# Side-chain changes in a minibinder against an Ottowia dehydratase

The target was a 3-hydroxylacyl-ACP dehydratase from Ottowia, possibly a single domain of the protein. Its site comprised an exposed β-strand, a neighbouring helix and surrounding loops.

Target sequence: MSADTVFDAAAGQGRDWIAARIPHQGRMCLLDRVDRMSATESVCSAISHTDADNPLREGGRLGAACGIEYAAQAMALHGALAAQARQVPAPTMGFLVSVRSVALHVPRLDDVPGRLTVQARSDADNGDHSVYTFAISAEDGRPLVDGRAVVMLDAAPLVSS

Starting binder, 93 residues: SEAIRKVIWQIYKELNRVLEERGGRILDAEINIVAVKDEETGKPVPGVSIKMNLTREELEKMIERFEEFRDEEDDEETKKLASQLLANLRKRL

The two are predicted to dock like this:
């Protein structure tokens, strides 16, 4: 299967497909659908912000900082597919994230109408780390959360306990 | 790890609370997982840090809630991560 075919096959896939491909798949999958996937970009959508039983809710509200977790899952999916496209083993680590320049444009996500768009663009891959720019927006395009993240591709020595 | 996840999720709760109290938005926050030196063994271990512009009152409240989180937590690794984070926050007072 060619590299382009791996990424192209992801488009249109649903929650169960996504959950099977990200770390800790049985705990919580926040994403609902892959809208677009390429070597440099993951665009997914989510409806879980409207779920009253969303495990990230506090006091009945899903605060905007929880959007960082949505982005983390989109990055994890992209990382898994990128490894598959390069025909190497998927990362063995638990997910490690350094996030920077985090902008939270709204106080909460649970009252945002429609689906969330979760975008993660790979800006660099230096073998040990990948750098992403991420953004979460409302269905009408209004920005909600954005930032940059550094993902370690193999953190097993740091989390082997 | 589970300990790191717990601390990061607590950071989300604190960011959400700052948003709520401000009635607005937070710009330019940073969360890092870094290697720090374990004082007892001298070996590198994971640590968690947060950087953002906070008023003194906001910082004091954040410290107080992280102290509560640490005191209520049973897991030793989670307590250690929280203590490292608290030490860094207190330096900003």
């Amino acid at each position: 299967m060619s590299a382009d075919t791996v990424f192209d096959a992801a488009a249109g896939q649903g929650r169960d497909w996504i959950a099977a491909r990200i770390p800790h798949q049985g705990r919580m999958c926040l994403l609902d659908r892959v809208d677009r996937m390429s070597a440099t970009e993951s665009v997914c959508s989510a409806i879980s912000h409207t779920d009253a039983d969303n495990p990230l809710r506090e006091g009945g509200r899903l605060g905007a900082a929880c959007g960082i977790e949505y982005a983390a899952q989109a990055m994890a999916l992209h990382g898994a597919l990128a490894a598959q496209a390069r025909q190497v083993p998927a990362p063995t680590m638990g997910f490690l994230v350094s996030v920077r320049s985090v902008a939270l444009h709204v106080p909460r996500l649970d009252d945002v109408p429609g689906r969330l768009t979760v975008q993660a663009r790979s800006d660099a891959d230096n073998g040990d780390h990948s750098v992403y720019t991420f953004a979460i927006s409302a269905e009408d395009g209004r920005p909600l959360v954005d930032g940059r993240a550094v993902v370690m591709l193999d953190a097993a020595p740091l989390v082997s306990s | 790890s589970e300990a790191i996840r717990k601390v990061i999720w607590q950071i989300y709760k604190e960011l959400n609370r700052v948003l709520e109290e401000r009635g607005g938005r937070i710009l330019d926050a940073e969360i890092n997982i870094v290697a720090v030196k374990d004082e007892e063994t001298g070996k590198p271990v994971p640590g968690v840090s947060i950087k953002m512009n906070l008023t003194r009152e906001e910082l004091e409240k954040m410290i107080e809630r992280f102290e509560e989180f640490r005191d209520e937590e049973d897991d030793e690794e989670t307590k250690k991560l929280a203590s490292q984070l608290l030490a860094n926050l207190r330096k900003r007072l």

The binder's first strand paired with target residues Val99 to Val102 and Leu104, while its first helix lay against target Ala64 to Glu69. All structures and binding effects were computed, not measured. Each mutant was built on and compared with the reference, the best design up to that point.

## 1. p.Ile31Leu and p.Asn32His

This mutant was predicted to bind about as tightly as the reference and was not retained. In the binder's first strand, Leu31 kept the backbone hydrogen bond to target Val99 but lost side-chain packing there. His32 rested against target Ser98 instead of hydrogen bonding to it, and binder Glu30 lost its salt bridge to target Arg100.

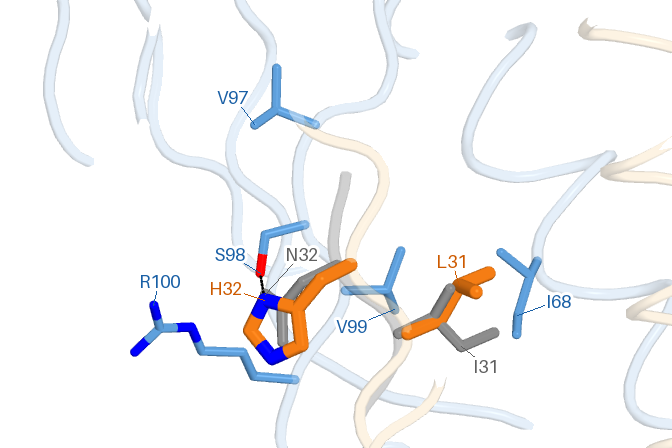
p.Ile31Leu and p.Asn32His near target Val97 to Arg100, with old side chains gray, new ones orange and target residues blue. These views use one predicted model apiece and draw its polar contacts as dashes; only those that persist from model to model count as bonds in the text.

## 2. p.Tyr12Phe and p.Ile26Val

With these changes, the modelled interaction was far weaker, and the pose shifted. Lacking a hydroxyl, Phe12 in the binder's first helix could not hydrogen bond to target Glu69. Val26 lost the packing and backbone pairing that isoleucine had made with target Leu104. Either loss could have been responsible.

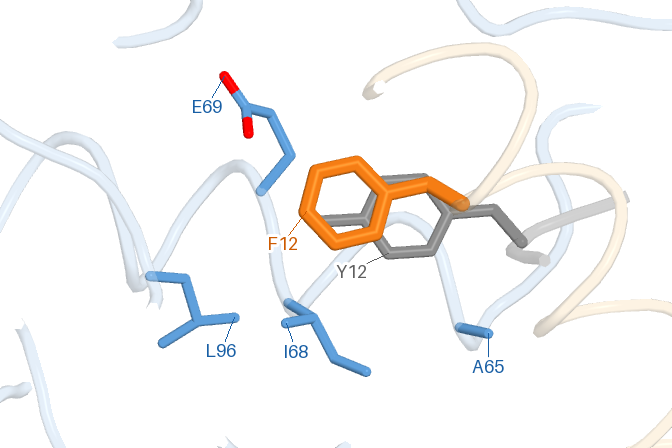
p.Tyr12Phe with target Ala65, Ile68, Glu69 and Leu96.

## 3. p.Ile8Trp and p.Arg25Glu

The pair was predicted to be beneficial and became the reference. Binder Ile8 had made no steady contact, whereas the larger Trp8 reached from the helix to target Leu96 and Val99 and hydrogen bonded to the Leu96 backbone. Loop residue Glu25 still lay against target His105, without arginine's hydrogen bond. The indole's new contacts were the likelier cause, although neither change was isolated.

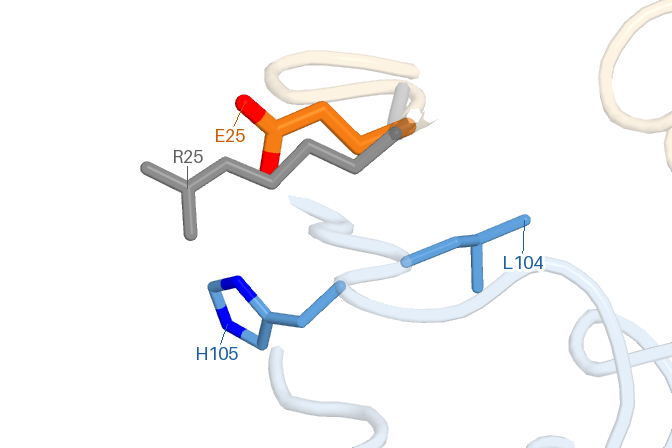
p.Arg25Glu with target Leu104 and His105.

## 4. p.Leu19Val and p.Ile31Tyr

Predicted binding was disfavoured in this mutant. Binder Val19 still contacted target Leu104 and Pro107, and Tyr31 added target Ile68. However, binder Trp8 lost target Val99, and Trp9 lost target Met28 and Pro55. The bulky tyrosine may have crowded the helix.

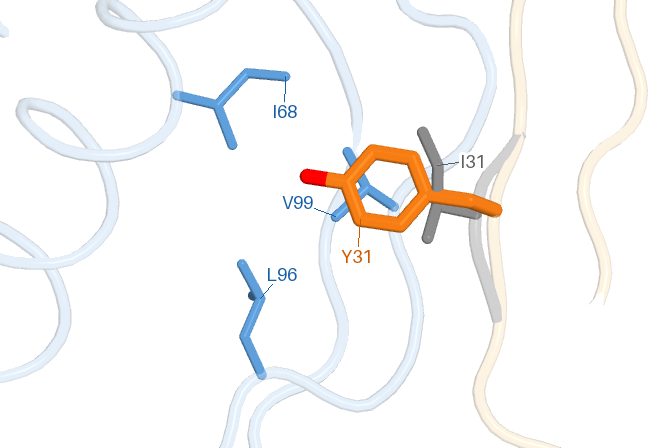
p.Ile31Tyr with target Ile68, Leu96 and Val99.

## 5. p.Ala29Ile and p.Leu86Ile

This sequence was predicted to bind more tightly and became the reference. Binder Ile29 kept alanine's backbone bonds to target Ser101 and Val102 and added packing against Val102 and Leu104, although binder Ile26 lost its Leu104 packing. Position 86, in the third helix, made no steady contact in either form, so better hydrophobic filling at 29 probably explained the gain.

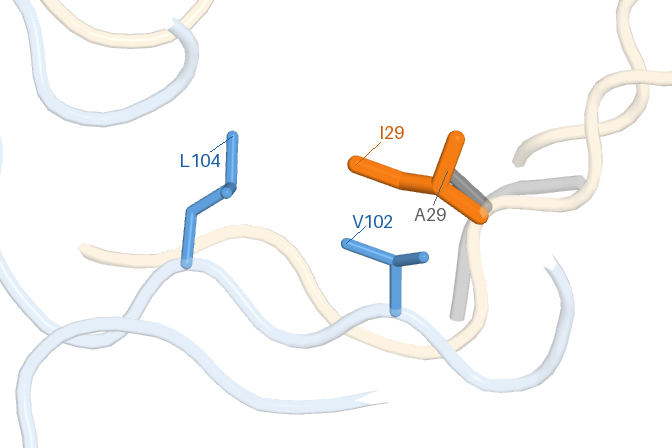
p.Ala29Ile with target Val102 and Leu104.

## 6. p.Gly24Tyr and p.Pro44Leu

The mutant's computed interaction was weaker than that of the reference. Binder loop position 24 only grazed the target before and after, and position 44 in the second strand lost a marginal contact with target Leu158. These contacts did not explain the decline; replacing glycine and proline may have altered backbone preferences.

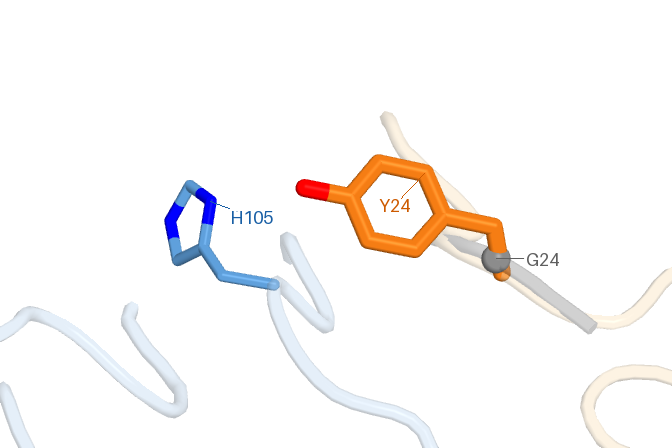
p.Gly24Tyr with target His105.

## 7. p.Tyr12Phe and p.Asn16Thr

These changes were predicted to be strongly detrimental. Binder Phe12 again lacked the hydrogen bond to target Glu69. One helical turn away, Asn16 had hydrogen bonded to the backbone of target Ala64 and Ala65, whereas the shorter Thr16 only touched Gly63. The helix thus lost polar anchors at both positions.

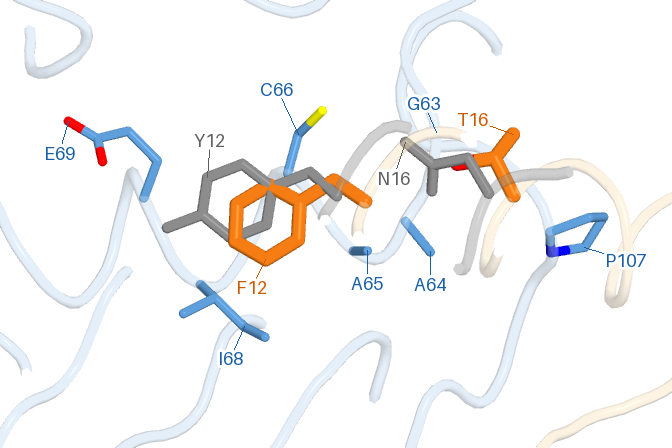
p.Tyr12Phe and p.Asn16Thr with target Gly63 to Cys66, Ile68 and Glu69.

## 8. p.Leu15Arg and p.Glu77Arg

Modelled binding was strongly disfavoured, and the pose moved. Binder Arg15 exchanged leucine's packing on target Ala65 for contact with Ile68 and a salt bridge to Glu69. Arg77, in the third helix, hydrogen bonded to the backbone of target Ser161. Meanwhile, binder Trp8 left target Leu96 and Val99, suggesting that the new polar bonds did not compensate for disturbed packing.

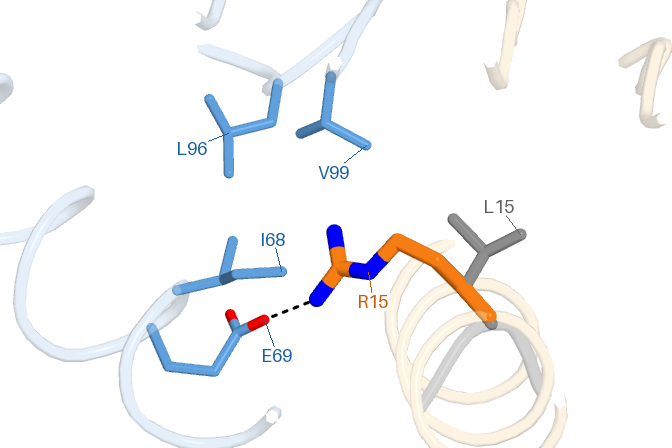
p.Leu15Arg with target Ile68, Glu69, Leu96 and Val99, the old binder overlaid on the new pose.

## 9. p.Ser1Gly and p.Lys43Ser

This sequence was predicted to bind with essentially unchanged tightness and was not retained. The binder's first residue only brushed target Met93 in either form, and position 43 made no steady contact.

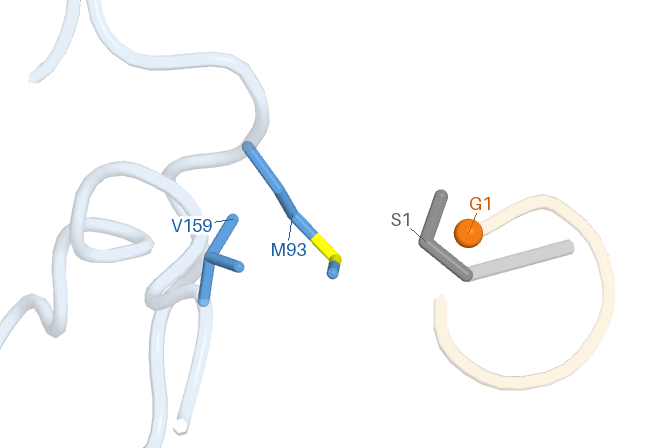
p.Ser1Gly with target Met93 and Val159.

## 10. p.Trp9Phe and p.Leu27Lys

Carrying these changes, the binder formed a stronger predicted interaction and became the reference. Binder Phe9 kept target Leu56, gave up Met28 and Pro55, and gained Glu69. Strand residue Lys27 lay against target Ala103, as leucine had. The smaller ring may have seated the helix better, but the contacts did not settle which change helped.

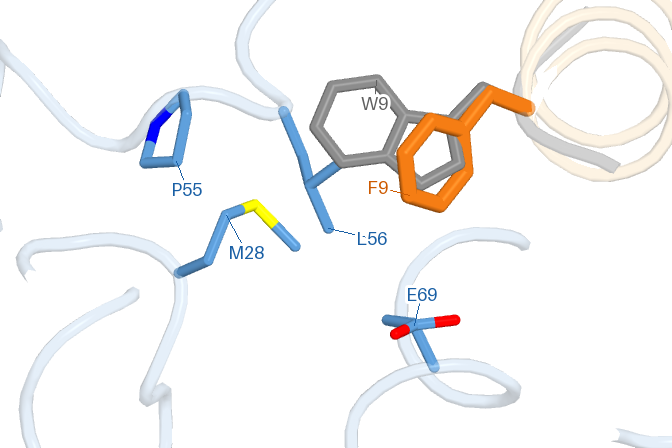
p.Trp9Phe with target Met28, Pro55, Leu56 and Glu69.

## 11. p.Asn16Asp and p.Ala35Pro

The computed effect of this pair was detrimental. Binder Asp16 gained a salt bridge to target Arg61 but lost the backbone hydrogen bonds to Ala64 and Ala65. Strand residue Pro35 gained packing on target Leu158. As with threonine, losing the asparagine amide's bonds was a plausible cause.

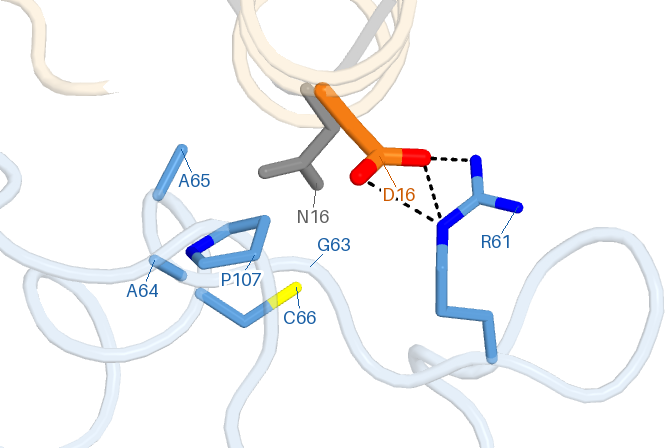
p.Asn16Asp with target Arg61 and Gly63 to Cys66.

## 12. p.Glu25Lys and p.Glu39Pro

Predicted binding was largely unaffected, and the reference stood. Binder Lys25 stayed against target His105 but lost the hydrogen bond that Glu25 had by then formed. Loop position 39 remained off the interface.

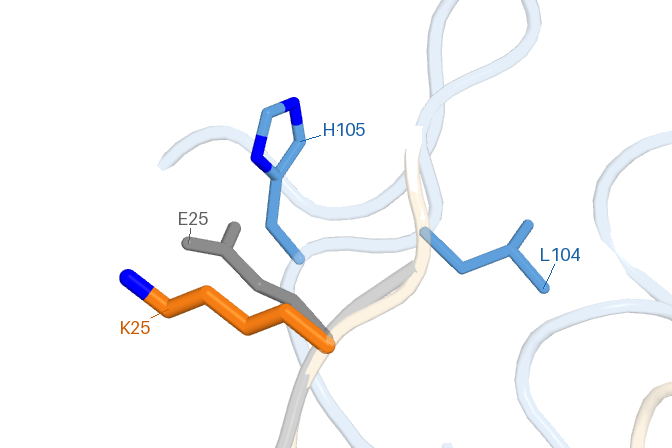
p.Glu25Lys with target Leu104 and His105.

## 13. p.Ile4Glu and p.Ile31Thr

This mutant was predicted to bind far more loosely. Binder Glu4 still contacted target Phe95, placing a charge against an aromatic ring. Thr31 kept its backbone bond to target Val99 but lost the packing. Leucine had lost that packing without evident cost, so added polarity at one or both hydrophobic sites was the likelier cause.

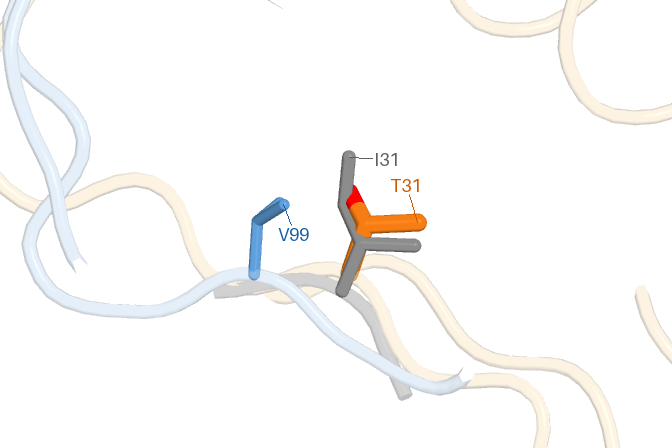
p.Ile31Thr with target Val99.

## 14. p.Asp28Asn and p.Lys37Ile

The modelled interaction roughly matched that of the reference, which was kept. Binder position 28 bonded to target Val102 through its backbone, which either side chain allowed. Position 37 made no steady contact.

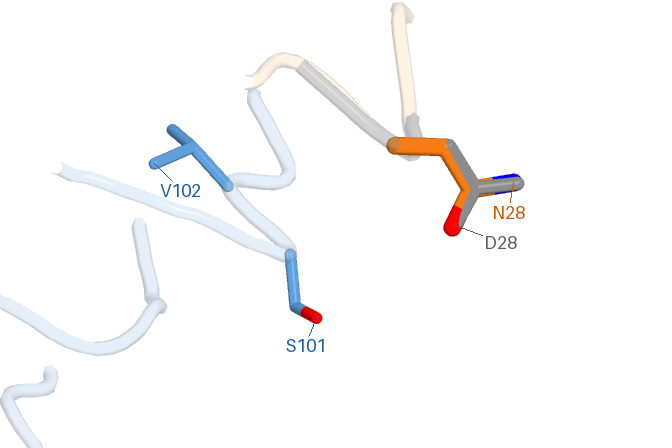
p.Asp28Asn with target Ser101 and Val102.

## 15. p.Lys27Arg and p.Ile31Val

These changes were predicted to be inconsequential and were not adopted. Binder Arg27 only skimmed target Ala103, where lysine had packed. Val31, similar in shape to threonine but nonpolar, preserved both the backbone bond and the packing with target Val99.

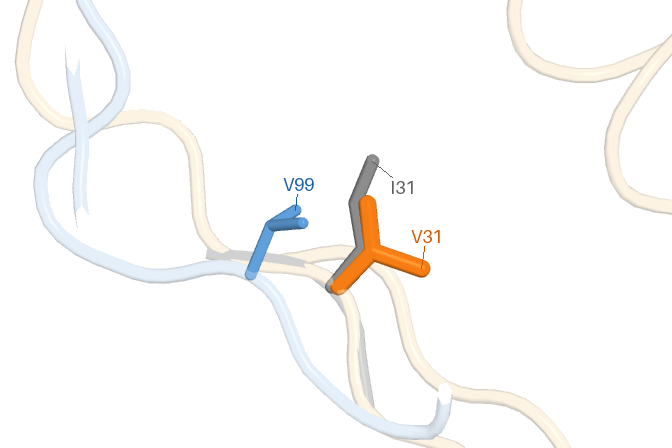
p.Ile31Val with target Val99.

## 16. p.Leu15Gly and p.Pro44Arg

In this mutant, predicted binding was disfavoured. Binder Gly15 lost leucine's contact with target Ala65, and Arg44 lost proline's faint contacts with target Val159 and Ser160. Binder Trp8 and Phe9 also lost interactions. Glycine may have both left a gap and destabilised the helix, although position 44 could have contributed.

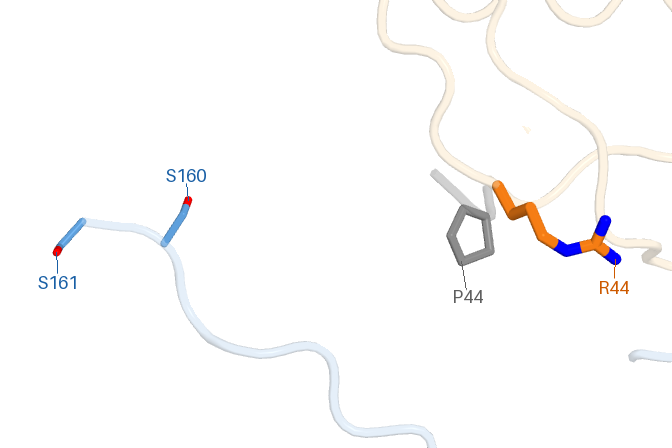
p.Pro44Arg with target Ser160 and Ser161.

## 17. p.Glu25Lys and p.Gly47Lys

The sequence was predicted to bind about as tightly as the reference, which remained in place. Binder Lys25 again lacked the hydrogen bond to target His105, and position 47 made no steady contact. Binder Trp8 lost target Leu96, perhaps offset by new contacts from binder Ile33 to target Leu96 and Ser98.

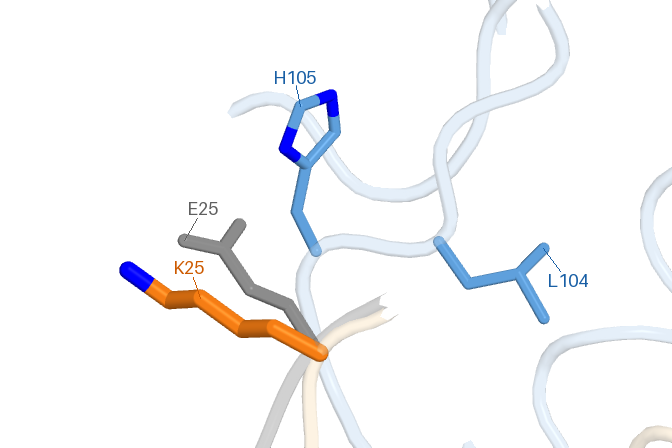
p.Glu25Lys with target Leu104 and His105.

## 18. p.Glu25Lys and p.Ala35Pro

The computed interaction again matched the reference, and the mutant was not retained. Binder Lys25 lay against target His105, while Pro35 made no steady contact. Proline's tolerance here pointed to p.Asn16Asp as the damaging change in mutant 11.

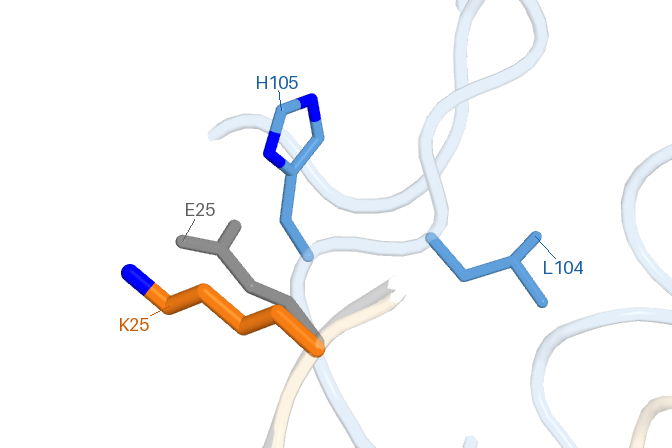
p.Glu25Lys with target Leu104 and His105.

## Final design and interface requirements

The best design was mutant 10, which carried p.Ile8Trp, p.Trp9Phe, p.Arg25Glu, p.Leu27Lys, p.Ala29Ile and p.Leu86Ile. It was predicted to bind far better than the starting binder, with a confidently modelled interface.

Final sequence: SEAIRKVWFQIYKELNRVLEERGGEIKDIEINIVAVKDEETGKPVPGVSIKMNLTREELEKMIERFEEFRDEEDDEETKKLASQLIANLRKRL

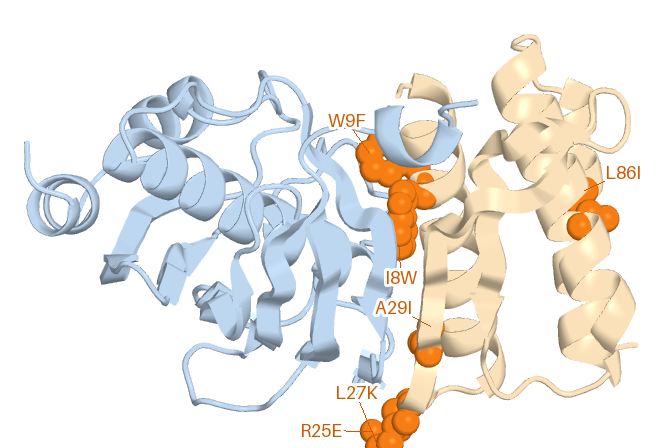
The final complex, with the target pale blue, the binder pale orange and side chains differing from the start as orange spheres.

The predictions favoured a binder strand, residues 26 to 33, paired with the target's exposed strand and backed by aliphatic side chains. Isoleucine suited binder position 29, against target Val102 and Leu104. Position 31 accepted isoleucine, leucine or valine near target Val99, whereas mutants with tyrosine or threonine fared worse. Binder positions 25 and 28 tolerated changes in charge.

On the binder helix, the favoured arrangement placed Ile4 on target Phe95, Trp8 on Leu96 and Val99, Phe9 on Leu56, and Leu15 on Ala65. Two polar anchors completed it: the Tyr12 hydroxyl bonded to target Glu69, and the Asn16 amide bonded to the backbone of target Ala64 and Ala65. Because changes came in pairs, these individual assignments remained inferences. Overall, the predictions argued against removing either anchor, introducing charge or glycine into the helix's hydrophobic face, and trading close packing or backbone hydrogen bonds for a new salt bridge.